# Fitting an antibody to a DUF5666 domain

How does an antibody grip a surface where opposite charges sit among greasy side chains? This site on a DUF5666 domain-containing protein from Bacillaceae mixes leucine, isoleucine, arginine and glutamate on its strands, beside a largely polar loop. Covering polar groups takes away their water, so a binder must offer replacement partners while also matching the site's shape.

Target sequence: MGDKNDAVRVSFEGRIEELLDNRAIVQVEKGNFSGRVLVDLSVNETETFQVGDKIKVEYDGQVRESDPAQINTLSVKGME

Starting antibody Fv: VH: EVQLVESGGGLVKPGGSLKLSCTASGFTFSSYHMSWVRQTPEKRLEWVAFINKGGGNTYYPDTVKGRFTISRDNAENTLYLQMSSLKSEDTAIYYCARLDDFSFGYWGLGTTLTVSS VL: DIQMTQSPSSLSASLGGRVTITCKASQDVFLLVAWYQHKPGKGPRLLIHYASRLAPGIPSRFSGSGSGRDYSFSISNLEPEDVATYYCLQSKYPYSFGAGTKLELK

Structure prediction before any mutation:
């Protein structure tokens, strides 16, 4: 409805397989879905990412099925 | 090599029904999302149906929603399109297409549906 | 609904030449644009995906570029086999094709 102030936030962990300008194809390794997903890295204005990096991604819970899947990326951060 | 072979096209009167098939080979069929895309007599390309790799989710444009049903049999490597309440606007060449990297990467040769009185 | 406005509708060009085809999306499609070659009696052939990436086996004389709403596709060193109709596709939401460009050789 039009009154909601809090967005749904869901997270997953994945590994960057490919960089596409300011986005990445990420293989999901831990979370509530599997496969490859397109992640908008530009939402993180401070970190630099490389192929092979493990990242934690937040999104709004909506997944458009394709391969890679499409999401609305809310946040990204690097992981160890 | 990837091959997609459509069949089942023909001539149907308005209001009729027809089921198309697409047999896939040369790849692991159950690993890919699939679609039907048609080319109208005016040479326009239109997406008409999508099914995810497992068969559990399907999507359609409003122009065919409620009249067309996409399905798949992963054991038989076959994609289907059940069409009903056919209209003259559905006259087209129907292509089976494999989803690759956001796009339709491999297509069959098509099968022709003509809806005419 | 995202419209893809493709220009021009037809082209005539000489062997060895270069042509450029454009597609303008009605809203940002975030590089989710593909380009196809289509010849009668065959299925469409993917040439370019993600706006600028060559599909496997496609010669580098085909190229794509663009961002936002504005996308271009070019063929250099035109060959007789390039006679075909070319289509853009957006796959941001859900799928829509441009109207096509028929390429002929002089």
């Amino acid at each position: 409805m039009g009154d909601k102030n809090d967005a749904v936030r869901v997270s997953f962990e994945g590994r960057i397989e490919e960089l596409l300008d300011n986005r990445a194809i990420v293989q999901v390794e831990k979370g509530n879905f599997s496969g490859r997903v397109l992640v908008d890295l530009s939402v993180n204005e401070t970190e630099t990412f490389q192929v092979g990096d493990k990242i934690k991604v937040e999104y709004d819970g909506q997944v458009r099925e394709s391969d890679p899947a499409q999401i609305n990326t809310l946040s990204v951060k690097g992981m160890e | 090599e990837v091959q997609l072979v459509e069949s089942g096209g023909g001539l149907v009167k308005p209001g009729g029904s027809l089921k198309l098939s697409c047999t896939a080979s040369g790849f692991t069929f159950s690993s890919y999302h699939m679609s039907w895309v048609r080319q109208t007599p005016e040479k326009r390309l239109e997406w008409v149906a999508f099914i995810n790799k497992g068969g559990g989710n399907t999507y359609y444009p409003d122009t065919v929603k409620g009249r067309f049903t996409i399905s798949r049999d992963n054991a038989e490597n076959t994609l289907y399109l059940q069409m009903s309440s056919l209209k003259s606007e559905d006259t087209a060449i129907y292509y089976c297409a494999r989803l690759d990297d956001f796009s339709f990467g491999y297509w069959g040769l098509g099968t022709t549906l003509t809806v005419s009185s | 609904d995202i419209q893809m406005t493709q220009s021009p509708s037809s082209l005539s060009a000489s062997l060895g030449g270069r042509v450029t085809i454009t597609c303008k999306a009605s809203q940002d499609v975030f590089l989710l644009v593909a380009w196809y070659q289509h010849k009668p009696g065959k299925g469409p052939r993917l040439l370019i995906h993600y706006a600028s990436r060559l599909a496997p086996g496609i010669p580098s004389r085909f190229s794509g570029s663009g961002s936002g709403r504005d996308y271009s596709f070019s063929i250099s060193n035109l060959e007789p086999e390039d006679v075909a109709t070319y289509y853009c596709l957006q796959s941001k939401y859900p799928y829509s094709f441009g109207a096509g460009t028929k390429l002929e050789l002089k």

Antibody residues carry H: for the heavy chain or L: for the light chain and are numbered sequentially along each; target residues have no prefix. All structures and binding outcomes here are computed, not measured in a laboratory. Each candidate is built from and compared with the current lead, initially the starting antibody.

## What does leucine in place of L:Tyr95 do?

Result: Predicted binding is weaker. The CDR-L3 tyrosine only grazes Arg64, and leucine makes no lasting contact. Although L:Tyr93 now rests against Arg64, the backbones of L:Ser91 and L:Pro94 lose their hydrogen bonds to it. The original ring may help position the loop.

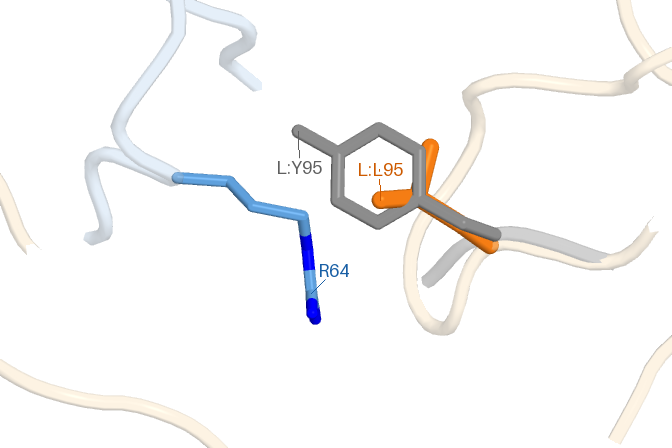
Leucine in place of L:Tyr95 near Arg64, with the old side chain gray, the new one orange and target residues blue. The close-ups each come from a single predicted structure, whose polar contacts are dashed; a bond that most other predictions lack is treated as absent in the text.

## What about alanine in place of H:Phe102, threonine in place of L:Leu32 and histidine in place of L:Ser91?

Result: This candidate is a far poorer predicted binder. In the lead, H:Phe102 lies against Leu38, Pro68 and Gln70, L:Leu32 brushes Leu38 and Gln70, and the L:Ser91 backbone bonds to Arg64 and Gln70. The candidate cannot be placed reliably, so its contacts are unknown and no single mutation can be blamed.

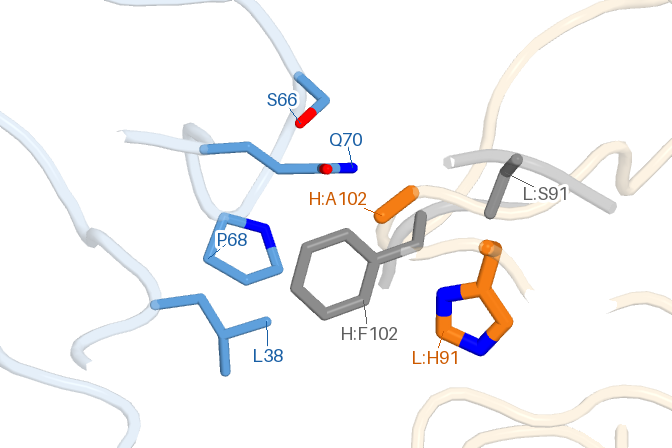
Alanine in place of H:Phe102 and histidine in place of L:Ser91, with Leu38, Pro68 and Gln70.

## How does leucine in place of H:Phe102 fare?

Result: It is predicted to bind better and becomes the current lead. This CDR-H3 leucine keeps phenylalanine's contacts with Pro68 and Gln70, gives up Leu38, and adds a backbone-to-backbone hydrogen bond with Asp67. Meanwhile, L:Leu31 meets Asp21, L:Leu32 meets Leu38 and L:Tyr50 meets Ile25. A smaller hydrophobic side chain may let both chains settle closer.

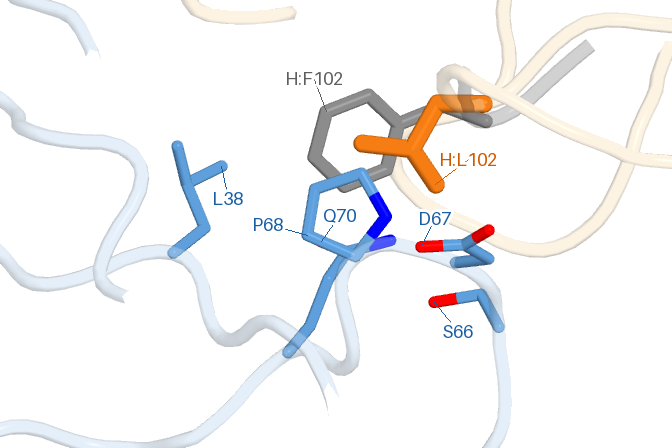
Leucine in place of H:Phe102, with Leu38, Asp67, Pro68 and Gln70.

## What happens with glutamate in place of L:Lys92?

Result: Predicted affinity is lower. This CDR-L3 position trades a backbone hydrogen bond to Arg64 for one to Gln70 and gains a salt bridge with Arg23. Losses elsewhere may outweigh that pairing: H:Asn57 packing and the H:Tyr59 hydrogen bond at Glu65, plus the bond from L:Arg53 to Leu19's backbone.

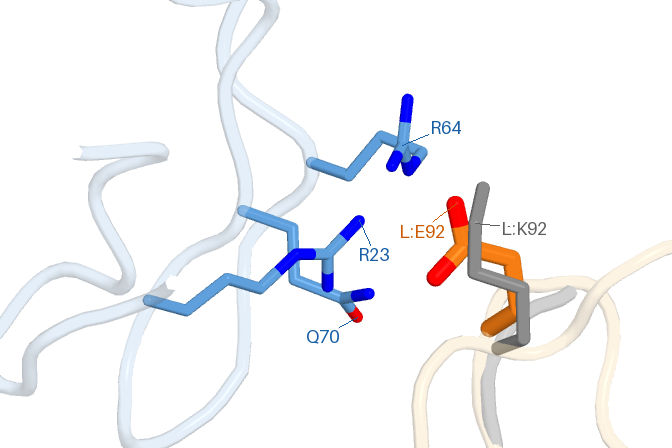
Glutamate in place of L:Lys92, with Arg23, Arg64 and Gln70.

## What comes of arginine in place of H:Asn57, tyrosine in place of L:Arg53 and tryptophan in place of L:Ser91?

Result: Predicted binding is much weaker. The asparagine's hydrogen bond to Glu65 and the original arginine's salt bridge with Glu18 vanish, and neither replacement finds a stable partner. Tryptophan merely skims Gln70, where serine's backbone bonds to both Arg64 and Gln70. The antibody also shifts on the target, and the three effects cannot be separated.

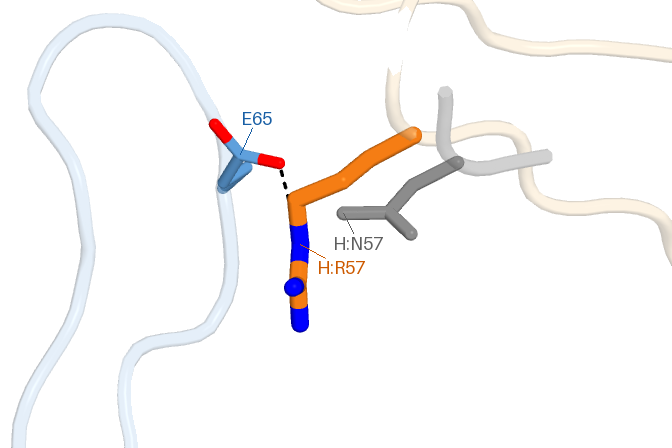
Arginine in place of H:Asn57, with Glu65.

## What does aspartate in place of L:Ser91 do?

Result: The candidate is predicted to bind far worse. Its backbone keeps the hydrogen bond to Gln70 but loses Arg64, while H:Phe50 and H:Asn57 stop packing against Glu65. Since this position binds through its backbone, a larger, charged side chain may simply disturb its placement.

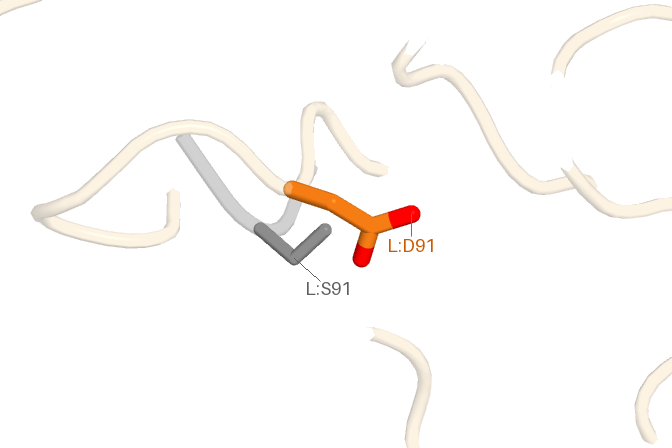
Aspartate in place of L:Ser91.

## What about arginine in place of H:Asn57 and threonines in place of H:Tyr59 and H:Asp101?

Result: Predicted affinity is much lower. Arginine turns a hydrogen bond with Glu65 into a salt bridge, but H:Thr59 and H:Asn52 lose hold of that glutamate. H:Thr101 offers Arg36 a hydrogen bond instead of aspartate's salt bridge and drops the backbone bond to Asp67. One new charge pair apparently cannot cover these combined losses.

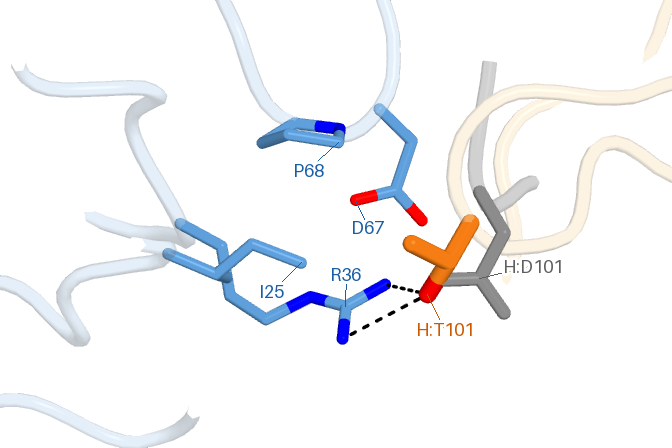
Threonine in place of H:Asp101, with Ile25, Arg36, Asp67 and Pro68.

## How does glutamate in place of H:Leu99 fare?

Result: Predicted binding is stronger, and the mutation is carried forward. The CDR-H3 leucine has no consistent target contact, whereas glutamate lies against Ser66 and hydrogen-bonds to Asp67's backbone. H:His33 also gains contact with Asp67. This added grip on the loop seems to outweigh the Glu65 contacts lost by H:Phe50, H:Asn57 and H:Tyr59.

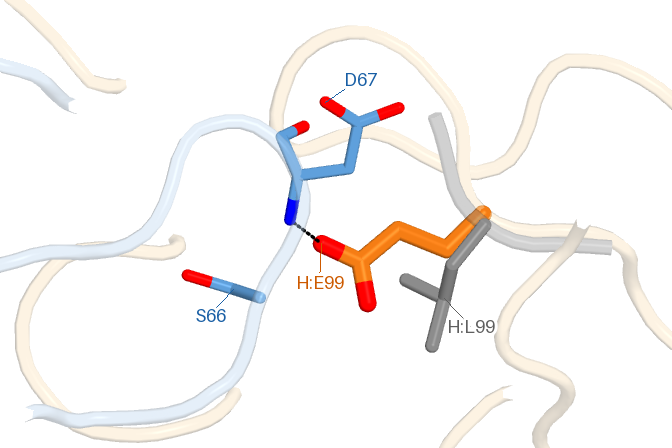
Glutamate in place of H:Leu99, with Ser66 and Asp67.

## What does glutamate in place of L:Lys92 do in this lead?

Result: Again, the candidate is a poorer predicted binder. The Arg23 salt bridge forms and H:His33 gains contacts with Glu65, but lysine's backbone bond to Arg64 is lost. The new pairing may not repay the cost of taking water from two charges.

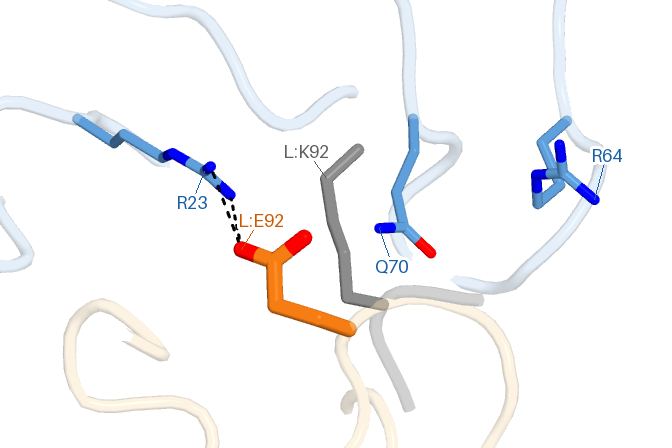
Glutamate in place of L:Lys92, with Arg23, Arg64 and Gln70.

## What comes of lysine in place of L:Arg53, glutamate in place of L:Lys92 and valine in place of L:Pro94?

Result: Predicted affinity is higher, and all three mutations join the current lead. L:Lys53 keeps the Glu18 salt bridge but releases Leu19's backbone. L:Glu92 exchanges its Arg64 bond for a salt bridge with Arg23 and a backbone bond to Gln70, which L:Ser91 lets go. L:Val94 preserves proline's backbone bond to Arg64.

Glutamate is unfavorable alone, so its companions evidently matter. Removing proline might relax CDR-L3, but no candidate isolates that effect.

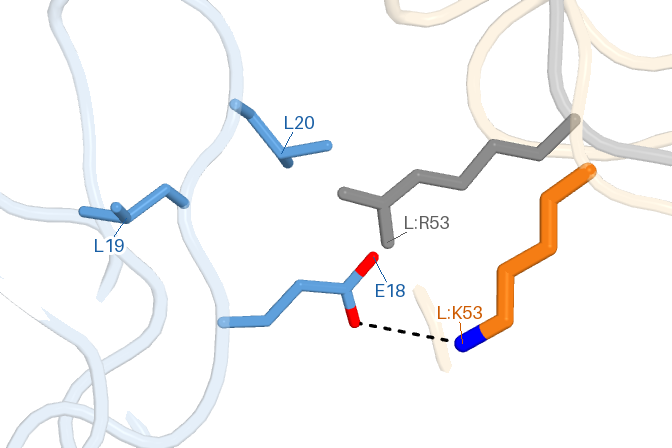
Lysine in place of L:Arg53, with Glu18, Leu19 and Leu20.

## What happens with aspartate in place of L:Tyr50?

Result: Predicted binding is far weaker. The CDR-L2 tyrosine covers Leu20 and Ile25. Aspartate abandons that hydrophobic patch and brings a negative charge near Glu18, probably adding repulsion to the lost packing.

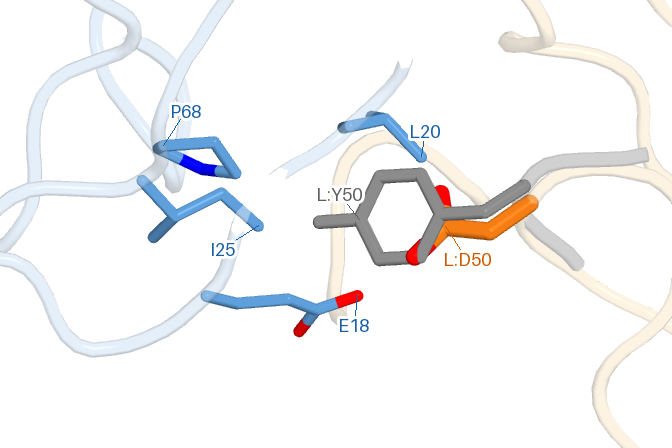
Aspartate in place of L:Tyr50, with Glu18, Leu20 and Ile25.

## What about histidine in place of H:Asn52, leucine in place of L:Phe30 and glutamate in place of L:Ser91?

Result: This combination is predicted to bind much worse. Histidine touches Glu65 without asparagine's hydrogen bond, and L:Glu91 loses the backbone bond to Arg64. Leucine retains the backbone bond to Arg23 and adds packing there. Hydrogen bonds to the Ser66 and Asp67 backbones also disappear, suggesting that the mutations together loosen the hold on the target loop.

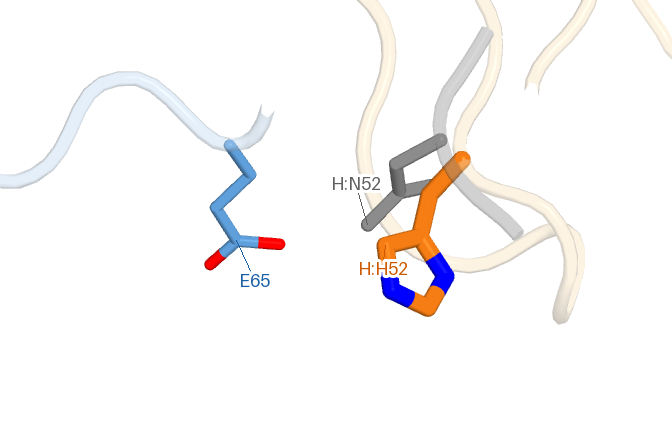
Histidine in place of H:Asn52, with Glu65.

## How does serine in place of H:Asn57 fare?

Result: Predicted affinity is essentially unchanged, and the lead keeps asparagine. Both side chains hydrogen-bond to Glu65, so either small polar residue appears adequate at this CDR-H2 position.

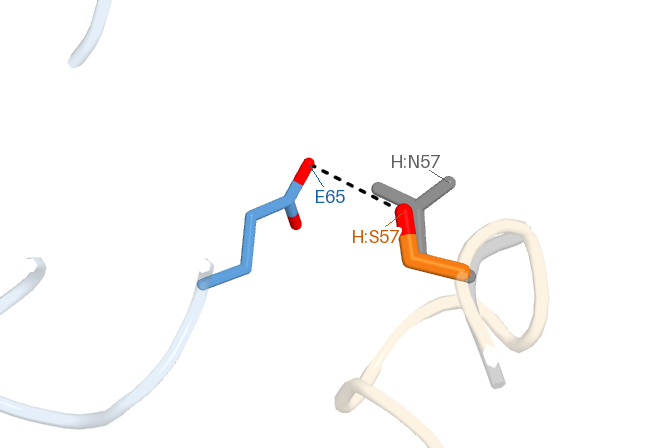
Serine in place of H:Asn57, with Glu65.

## What does glutamate in place of L:Leu32 do?

Result: It makes a much poorer predicted binder. The CDR-L1 leucine only brushes Arg23, Leu38 and Gln70, while glutamate gives them a salt bridge, packing and a hydrogen bond, respectively. These contacts do not explain the outcome; partly burying a charge is one possible cost.

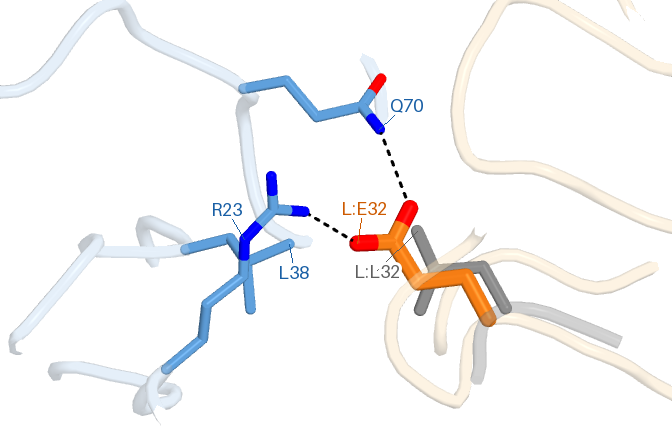
Glutamate in place of L:Leu32, with Arg23, Leu38 and Gln70.

## What happens with tryptophan in place of L:Tyr50?

Result: Predicted binding is weaker. Both rings cover Leu20 and Ile25, so the contacts offer no clear reason. Tyrosine's size and shape may fit the patch more comfortably.

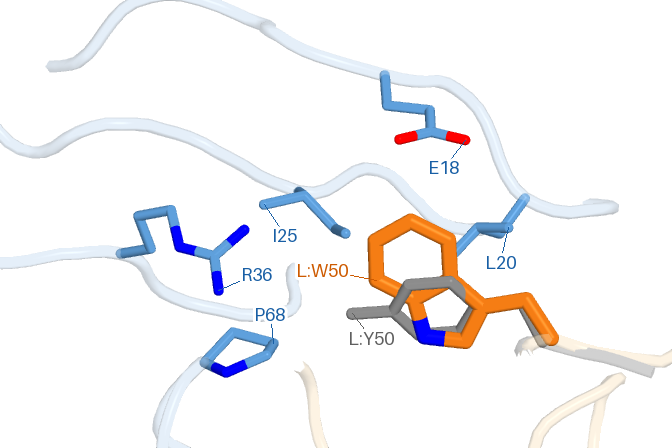
Tryptophan in place of L:Tyr50, with Glu18, Leu20, Ile25 and Arg36.

## What comes of phenylalanine in place of H:Leu102, glutamate in place of L:Phe30 and aspartate in place of L:Leu32?

Result: Predicted affinity is far lower. In the lead, H:Leu102 engages Asp67 and Pro68, the L:Phe30 backbone bonds to Arg23, and L:Leu32 lies near Leu38. No trustworthy arrangement emerges for comparison. Undoing the earlier leucine mutation and making CDR-L1 more acidic could both contribute.

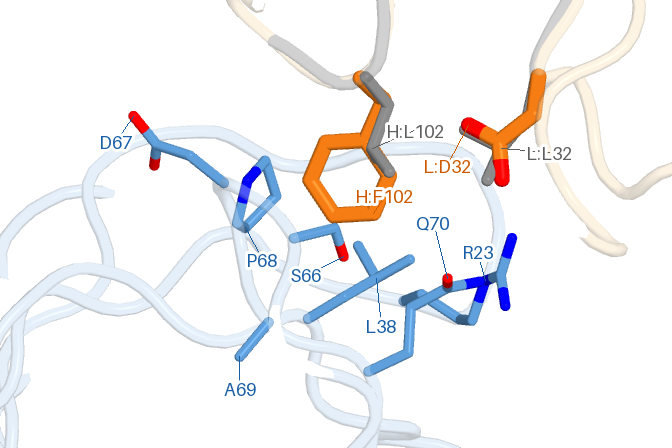
Phenylalanine in place of H:Leu102 and aspartate in place of L:Leu32, overlaid on the lead's pose with Arg23, Leu38, Asp67 and Pro68.

## The resulting antibody

The best design carries H:Glu99, H:Leu102, L:Lys53, L:Glu92 and L:Val94. It is predicted to bind far better than the starting antibody, with a confidently modelled interface.

Final sequence: VH: EVQLVESGGGLVKPGGSLKLSCTASGFTFSSYHMSWVRQTPEKRLEWVAFINKGGGNTYYPDTVKGRFTISRDNAENTLYLQMSSLKSEDTAIYYCAREDDLSFGYWGLGTTLTVSS VL: DIQMTQSPSSLSASLGGRVTITCKASQDVFLLVAWYQHKPGKGPRLLIHYASKLAPGIPSRFSGSGSGRDYSFSISNLEPEDVATYYCLQSEYVYSFGAGTKLELK

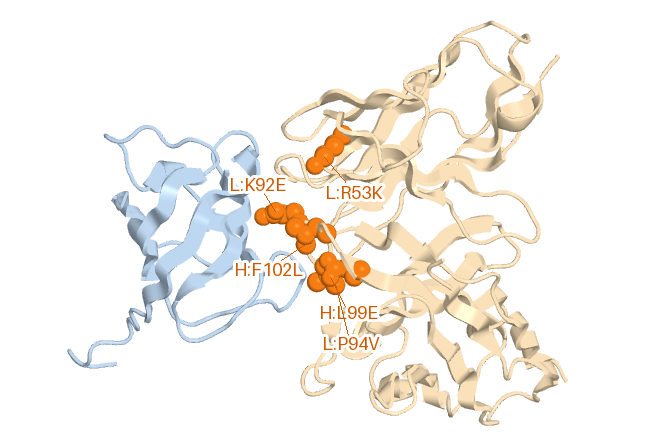
The final complex, with the target pale blue, the antibody pale orange and the mutated side chains as orange spheres.

## What this target wants

Along the target loop, the predictions favor well-placed hydrogen bonds. H:Glu99 reaches Asp67's backbone, H:His33 bonds to Ser66's, and the medium-sized, hydrophobic H:Leu102 covers Pro68 while its backbone pairs with Asp67. Glu65 takes small polar partners: H:Asn52, and H:Asn57 or serine in its place. Arg64 is held by the CDR-L3 backbone, where small, neutral L:Ser91 is preferred.

On the strands, they favor L:Tyr50 over the Leu20 and Ile25 patch, with complementary charges nearby: H:Asp101 for Arg36, L:Lys53 for Glu18 and L:Glu92 for Arg23. That last pairing is favored only in the company of L:Lys53 and L:Val94.

The predictions argue against acids in place of L:Leu32, L:Tyr50 or L:Ser91, bulkier aromatics in place of L:Tyr50 or H:Leu102, and leucine in place of L:Tyr95. A new salt bridge is no guarantee of stronger predicted binding, especially when existing hydrogen bonds are lost along the way.